# Tuning a nanobody against a DUF4128 protein

The target, a DUF4128 domain-containing protein from Phyllobacteriaceae: MPSIPEDIETALFTRAAGLAALTGLPLAWPNVSFSAPPSGRYLRVSHLPNQTQRLFINSAAHRRPGILQISVVVPLNVGASAATRIAGQVAEHFPMDLRMTSGGVSVRVTKAPDIAPAIKEDAAWIVPVSVSFEALA

The starting binder, a 119-residue nanobody: QVQLVESGGGLVQPGGSLRLSCAASGSISSINYVGWYRQAPGEQRESVASMLSDGDTFYADSVKGRFTISRDNAKNTVALQMNSLKPEDTAVYYCHAMLLSRGVFDDYWGQGTQVTVSS

Predicted structure:
Amino acid sequence: MPSIPEDIETALFTRAAGLAALTGLPLAWPNVSFSAPPSGRYLRVSHLPNQTQRLFINSAAHRRPGILQISVVVPLNVGASAATRIAGQVAEHFPMDLRMTSGGVSVRVTKAPDIAPAIKEDAAWIVPVSVSFEALA
Amino acid sequence: QVQLVESGGGLVQPGGSLRLSCAASGSISSINYVGWYRQAPGEQRESVASMLSDGDTFYADSVKGRFTISRDNAKNTVALQMNSLKPEDTAVYYCHAMLLSRGVFDDYWGQGTQVTVSS
């Protein structure tokens, strides 16, 4: 039987999987073997740790906030607008108040996703998109 | 284990229609994602349509308005209705299912079915 952290991750990753058709890009999942495509364009998925908060006095239910980060990775020197458009698609895929469920656990997007400034690495132009969520379990 | 078997491919004229079907066997109660990919010769495999476990669907821009993904839970099948076909749609089409449980990420792929759009 899945634990609550496993159910949170399943809900988030199931929703993220829809991005493959929507953006036309493959997804690099955490701790899964991945080869970048020849185009150099892909989405990198990260689940950032959260701190569990007690929701109510005398309740087993807890507030479990966190961040799902989806980074748009494109090659250098292809212009900024391609990554910006894709980041917009990612942000629209996780609108505020979206609910995702797995195993009786409900996960809600708590605000419009944040599109961070691009990061230039040695071989890549990266635009992080941060999806803030909260699970109640 | 989940096994996927595609059918319905073939040769069709431009403007025609085909319906692909993907039969799933084995336990599908925890399948998170089902979808269709295609690969033309010399090109990378690309996602064309997907359906999430909540019923939400997503399509590549090149097929929006022409292709429709659907699911029949009673028959454990996923279909891709392809209308207004163009020569650019010529490819091998693969059924894809993704199972994510207990931190294990499993992909399941069919063997593929050829779709050829030629006048």

The site is largely helical, taking in the target's Glu6 to Leu22 and His93, with loop residues such as Trp29 and Pro38 alongside. The nanobody meets it with all three CDR loops and part of its framework. Residues are numbered sequentially along each chain, not by an antibody scheme.

Nothing here is measured: every structure and every effect on binding is a prediction. Each variant is built on and compared with the reference, the best design so far.

## 1. Variant I31L

The binder's Ile31, in CDR1, has no steady contact with the target. Would I31L make predicted binding worse or better?

Result: Better, and this becomes the reference. Leucine makes no steady contact either, so the contacts leave the gain unexplained.

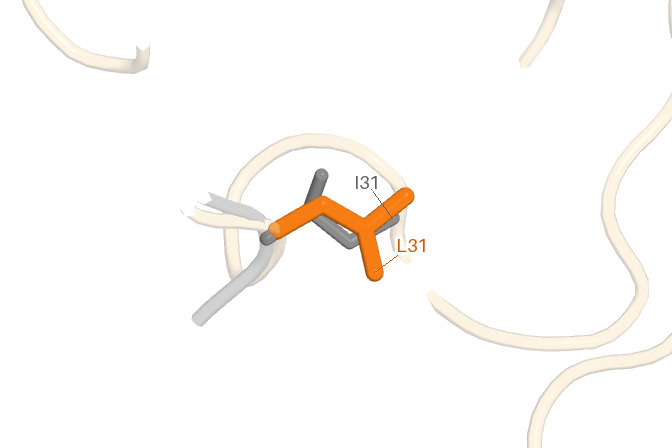
I31L, with no target residue near enough to draw; close-ups show old side chains in gray, new ones in orange and target residues in blue. In every panel, a dashed line is a polar contact in that particular model; only those that persist from model to model count as bonds in the text.

## 2. Variant M98I

Met98, in CDR3, packs against the target's Trp29. How does M98I affect the computed favourability of binding?

Result: It drops sharply. Isoleucine only grazes the target's Ala17 and Trp29. Methionine's long, flexible chain probably reaches the tryptophan ring in a way that a shorter, branched one cannot.

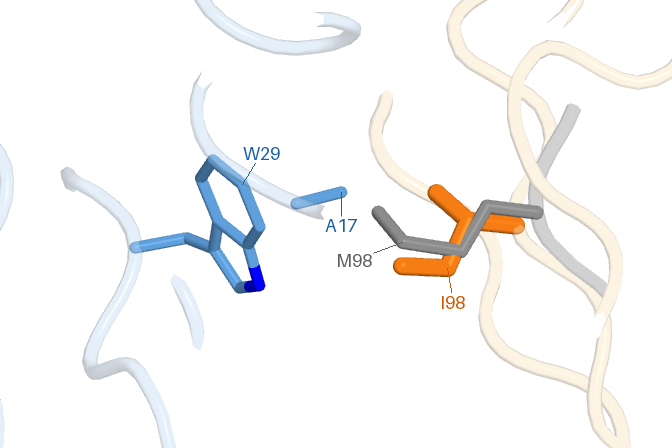
M98I beside the target's Ala17 and Trp29.

## 3. Variant L52V, F58K

In CDR2, Leu52 rests on the target's Thr14 and Arg15, and Phe58 on its Gly18 and His93. With L52V and F58K, would the modelled binder hold on more firmly?

Result: No, far less firmly. No reliable bound arrangement emerges. Shortening the leucine may cost packing, and lysine may be unwelcome near the target's positive Arg15, but their effects cannot be separated.

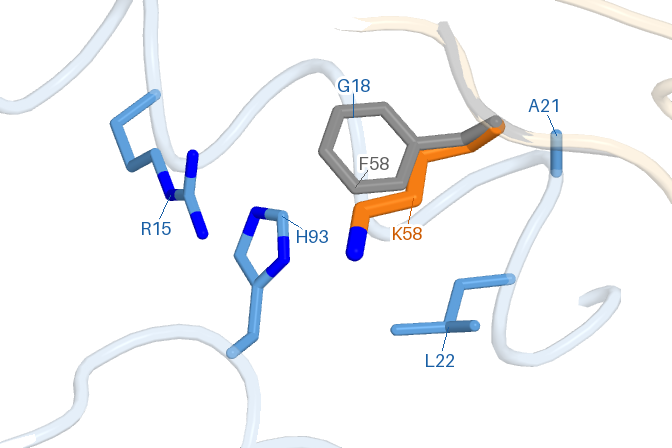
F58K, overlaid on the reference's pose, with the target's Arg15, Gly18, Ala21, Leu22 and His93.

## 4. Variant F58V

Here only Phe58, which lies against the target's Gly18 and His93, is replaced. Is F58V good or bad for predicted binding?

Result: Bad. Valine touches the target's Gly18, Ala21 and Leu22 but misses His93. Its new packing apparently does not make up for the loss of a broad, flat ring.

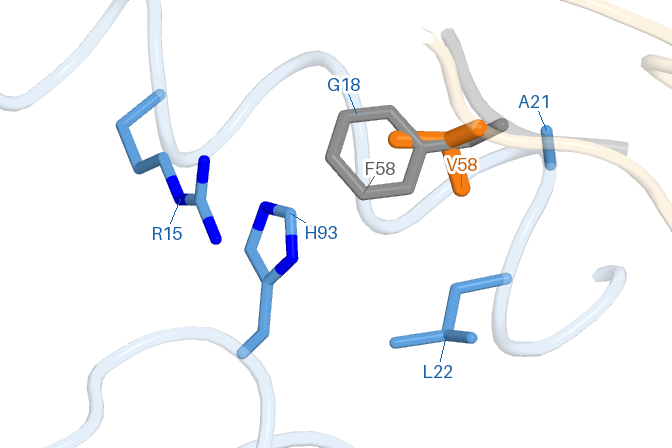
F58V among the target's Arg15, Gly18, Ala21, Leu22 and His93.

## 5. Variant L100D

Leu100, in CDR3, sits against the target's Thr10. Is L100D neutral as far as predicted binding goes?

Result: No, it is strongly detrimental. Aspartate keeps that contact and adds a hydrogen bond to Thr10. That is probably poor payment for stripping water from a charge near the target's hydrophobic Phe13 and acidic Glu9.

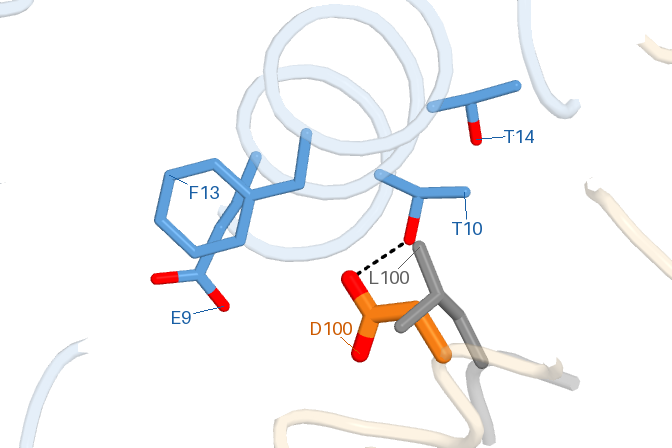
L100D with the target's Glu9, Thr10, Phe13 and Thr14.

## 6. Variant L100I

The same leucine, against the target's Thr10, now becomes its isomer. How would you characterise the predicted effect of L100I?

Result: Favourable: binding improves, and the replacement joins the reference. Isoleucine leans on the target's Phe13. Branching closer to the backbone seems to fit hydrophobic surface better against that ring.

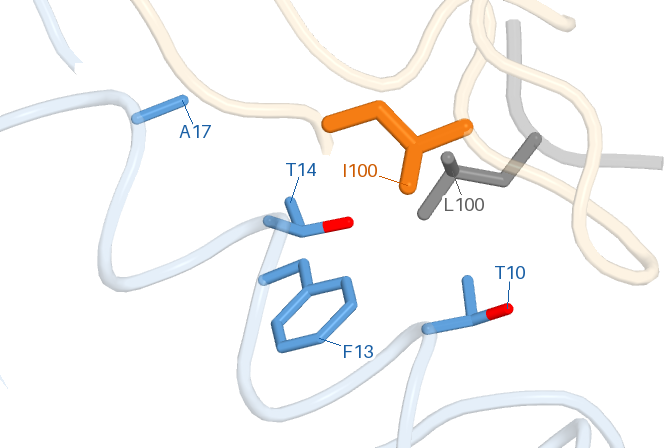
L100I with the target's Thr10, Phe13, Thr14 and Ala17.

## 7. Variant F105V

Phe105, in CDR3, contacts the target's Phe13, Trp29 and Val32. Would F105V leave the modelled binder worse off or better?

Result: Neither, so the reference stands. Valine keeps only Trp29, and the binder's Arg102 leaves the target's Pro2. Meanwhile Met98 gains the target's Ala17, and Ile100 its Thr10 and Thr14, which may offset the losses.

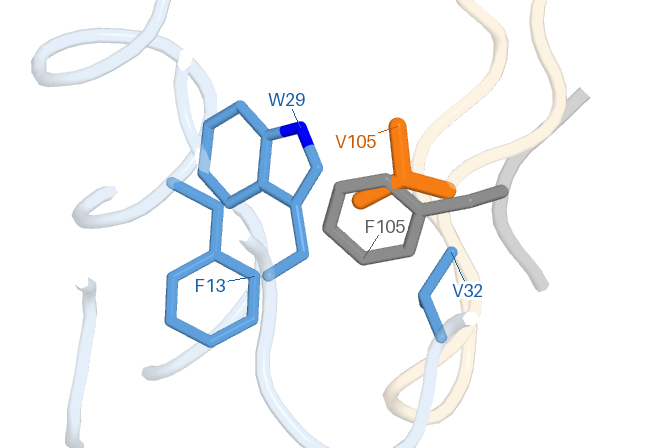
F105V facing the target's Phe13, Trp29 and Val32.

## 8. Variant S53N, F105Y

Ser53, in CDR2, brushes the target's Thr14, while Phe105 covers its Phe13, Trp29 and Val32. What do S53N and F105Y do to the computed favourability of binding?

Result: It goes down. Both new residues keep the old contacts, though the binder's Arg102 loses the target's Pro2. Tyrosine's hydroxyl may sit poorly by this hydrophobic patch, but neither replacement is isolated.

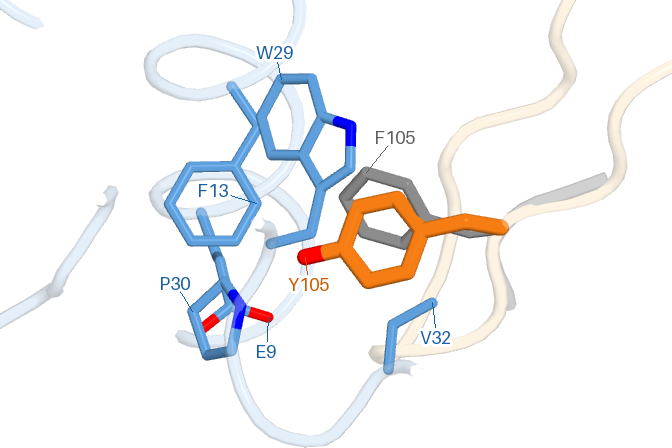
F105Y with the target's Glu9, Phe13, Trp29, Pro30 and Val32.

## 9. Variant G103S

Gly103, in CDR3, makes no lasting contact with the target. With G103S, would the predicted grip be firmer?

Result: No, about as firm, and the glycine stays. Serine skims the target's Glu9 and Pro30. The binder's Arg102 gives up the target's Pro2 and forms a salt bridge with its Glu6, an apparently even trade.

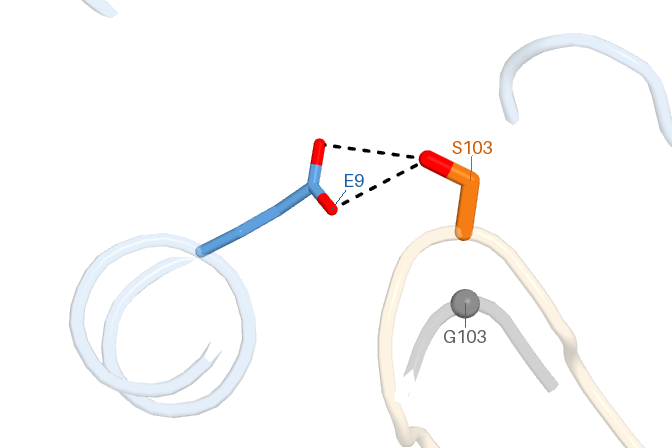
G103S near the target's Glu9.

## 10. Variant Y33A

Tyr33, in CDR1, presses against the target's Ala17. Good or bad for modelled binding: Y33A?

Result: Good, and it is carried forward. Alanine scarcely reaches the target's Ala17, but the binder's Leu52 and Met98 now both pack there. Ile100 gains the target's Thr10, while Arg102 loses its Pro2. The bulky ring may have been keeping its neighbours from settling against the helix.

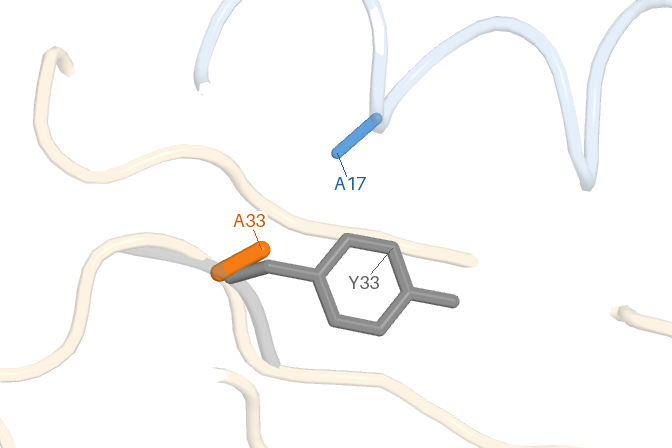
Y33A opposite the target's Ala17.

## 11. Variant F58T, F105V

The binder's Phe58 meets the target's Gly18 and His93, and Phe105 its Phe13, Trp29 and Val32. Are F58T and F105V together predicted to be neutral?

Result: Yes, and neither is kept. Threonine loses His93 but packs against Gly18 and hydrogen-bonds to its backbone. Valine retains only Trp29, and the binder's Ile100 gains the target's Thr14. The hydrogen bond may supply what valine lacked at position 58, though threonine is not tested alone.

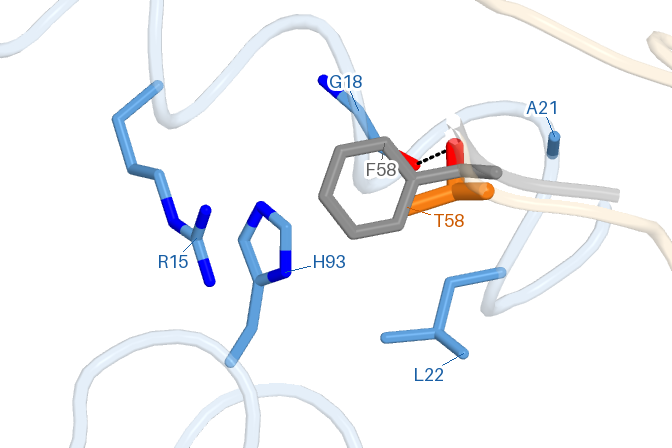
F58T with the target's Arg15, Gly18, Ala21, Leu22 and His93.

## 12. Variant G103S

The binder's Gly103 still has no steady partner in the reference, which now carries Ala33. How would you characterise the predicted effect of G103S here?

Result: Neutral: binding is essentially unaltered, and the reference stays. Serine hydrogen-bonds to the target's Glu9, but such a bond may do little more than replace bonds to water.

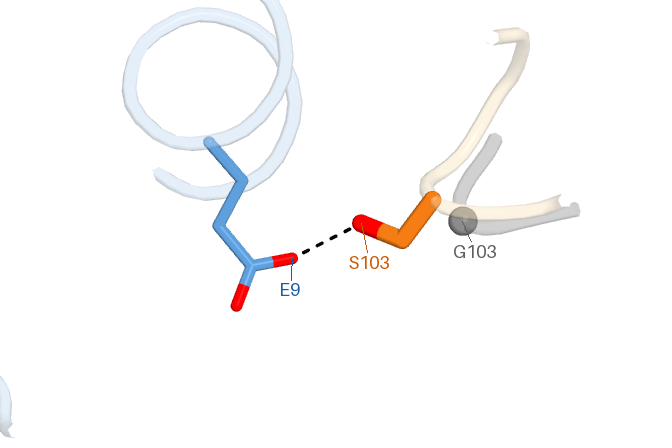
G103S alongside the target's Glu9.

## 13. Variant N32F

Asn32, in CDR1, packs against the target's Thr14 and hydrogen-bonds to it. Would N32F make predicted binding worse or better?

Result: Far worse. The model finds no convincing placement for the binder. Phenylalanine cannot make the hydrogen bond, and its ring is probably too large for the space.

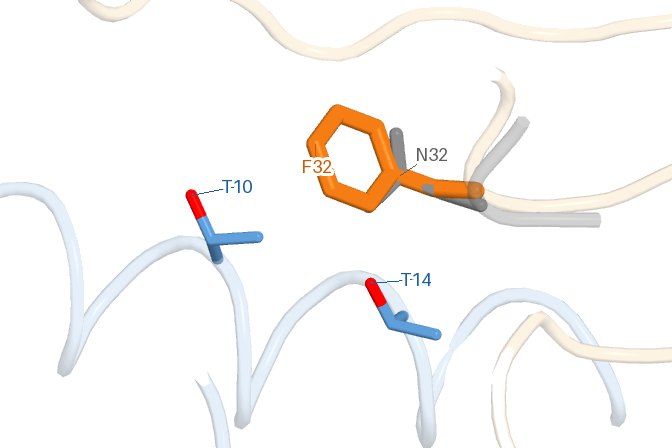
N32F with the target's Thr10 and Thr14.

## 14. Variant N32L, I100Q

The binder's Asn32 bonds to the target's Thr14, and Ile100 lies on its Thr10 and Phe13. How does computed favourability respond to N32L with I100Q?

Result: It falls steeply. Leucine hardly meets the target's Thr10 and Thr14, while glutamine hydrogen-bonds to Thr10 but loses Phe13. Either could be responsible, since one removes a polar anchor and the other hydrophobic packing.

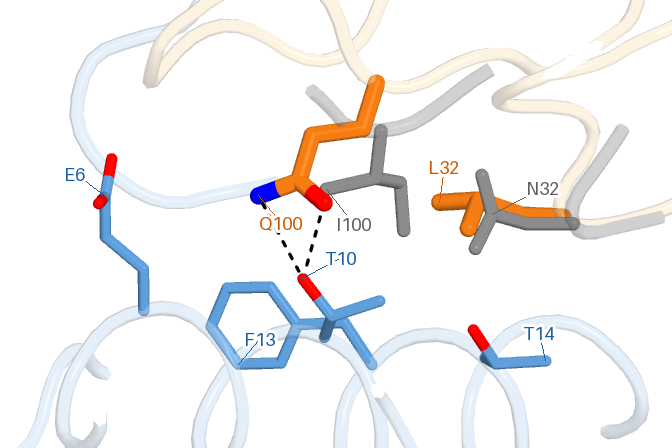
N32L and I100Q with the target's Glu6, Thr10, Phe13 and Thr14.

## 15. Variant Y59R

Tyr59, in CDR2, lightly touches the target's Ala21 and Leu22. With Y59R, would the modelled binder hold more firmly?

Result: No, about as firmly, and it is not adopted. Arginine makes the same faint contacts, suggesting that this side chain contributes little to the interface.

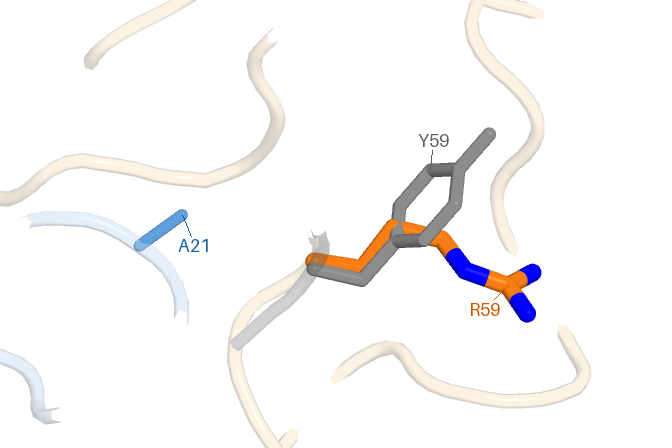
Y59R near the target's Ala21.

## 16. Variant S50T, S53N

In CDR2, Ser50 grazes the target's Gly18 and Ala21, and Ser53 its Thr14. Are S50T and S53N good or bad for predicted binding?

Result: Neither, and the reference is unchanged. The contacts stay faint, with threonine also brushing the target's Ala17. Asparagine's apparent harmlessness here points to tyrosine as the likelier problem in variant 8, without proving it.

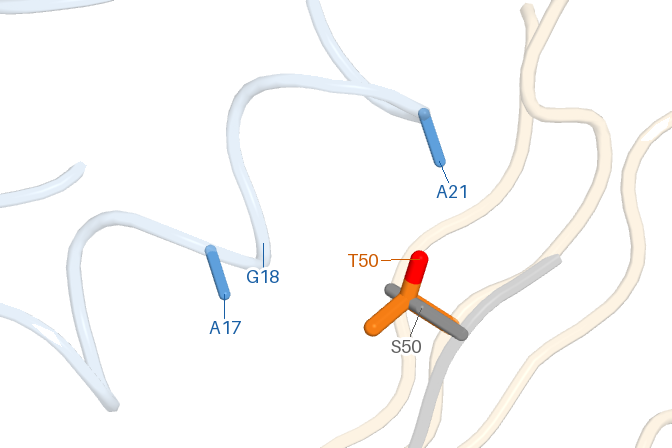
S50T with the target's Ala17, Gly18 and Ala21.

## 17. Variant G103S, F105P

The binder's Gly103 lacks a steady contact, and Phe105 rests on the target's Phe13, Trp29 and Val32. Is G103S with F105P neutral for predicted binding?

Result: No, it is beneficial, and both are kept. Serine packs against the target's Glu9 and hydrogen-bonds to it. Proline keeps Phe13 and Trp29, and the binder's Ile100 gains the target's Thr14. Serine alone was neutral on this reference, so the gain seems to need proline, alone or with serine. Its ring may stiffen CDR3 in a shape that fits.

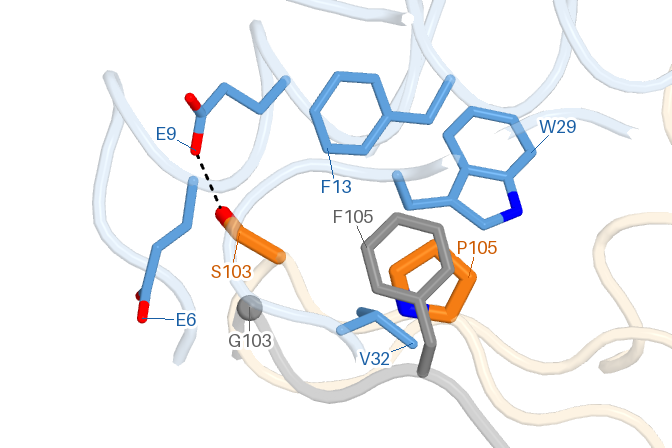
G103S and F105P with the target's Glu6, Glu9, Phe13, Trp29 and Val32.

## What does this target want from a binder?

The best design is variant 17, which carries I31L, Y33A, L100I, G103S and F105P. It has a confidently modelled interface and is predicted to bind far better than the start.

Its sequence: QVQLVESGGGLVQPGGSLRLSCAASGSISSLNAVGWYRQAPGEQRESVASMLSDGDTFYADSVKGRFTISRDNAKNTVALQMNSLKPEDTAVYYCHAMLISRSVPDDYWGQGTQVTVSS

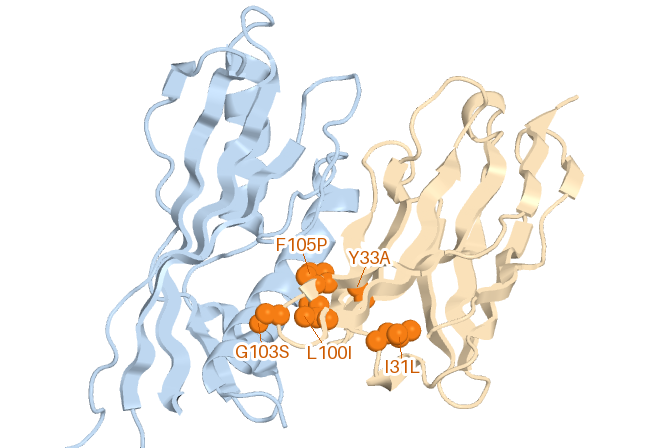
The final complex, with the target in pale blue, the binder in pale orange and side chains that differ from the start as orange spheres.

The predictions favour hydrophobic CDR3 side chains against the target's Phe13 and Trp29: a long methionine at 98, isoleucine at 100 and a compact proline at 105, accompanied by Ser103 at the target's Glu9. In CDR1 they favour Asn32 bonded to the target's Thr14, a small residue at 33 opposite its Ala17 and, for unclear reasons, leucine at 31. In CDR2 they support keeping Leu52 on the helix and Phe58 over the target's Gly18 and His93, though threonine may serve at 58.

The binder's Asp56 and Arg102 form salt bridges with the target's Arg15 and Glu6, while framework Gln44 meets its Pro38, and Ser47 its Ala20 and Ala21. None of these four is varied, so their importance is untested. Binder positions 50, 53 and 59 look tolerant.

The predictions argue against a bulky hydrophobic residue at 32, isoleucine at 98, valine at 58 and aspartate at 100. Lysine at 58, glutamine at 100 and tyrosine at 105 are also suspect, though each appears only alongside another replacement.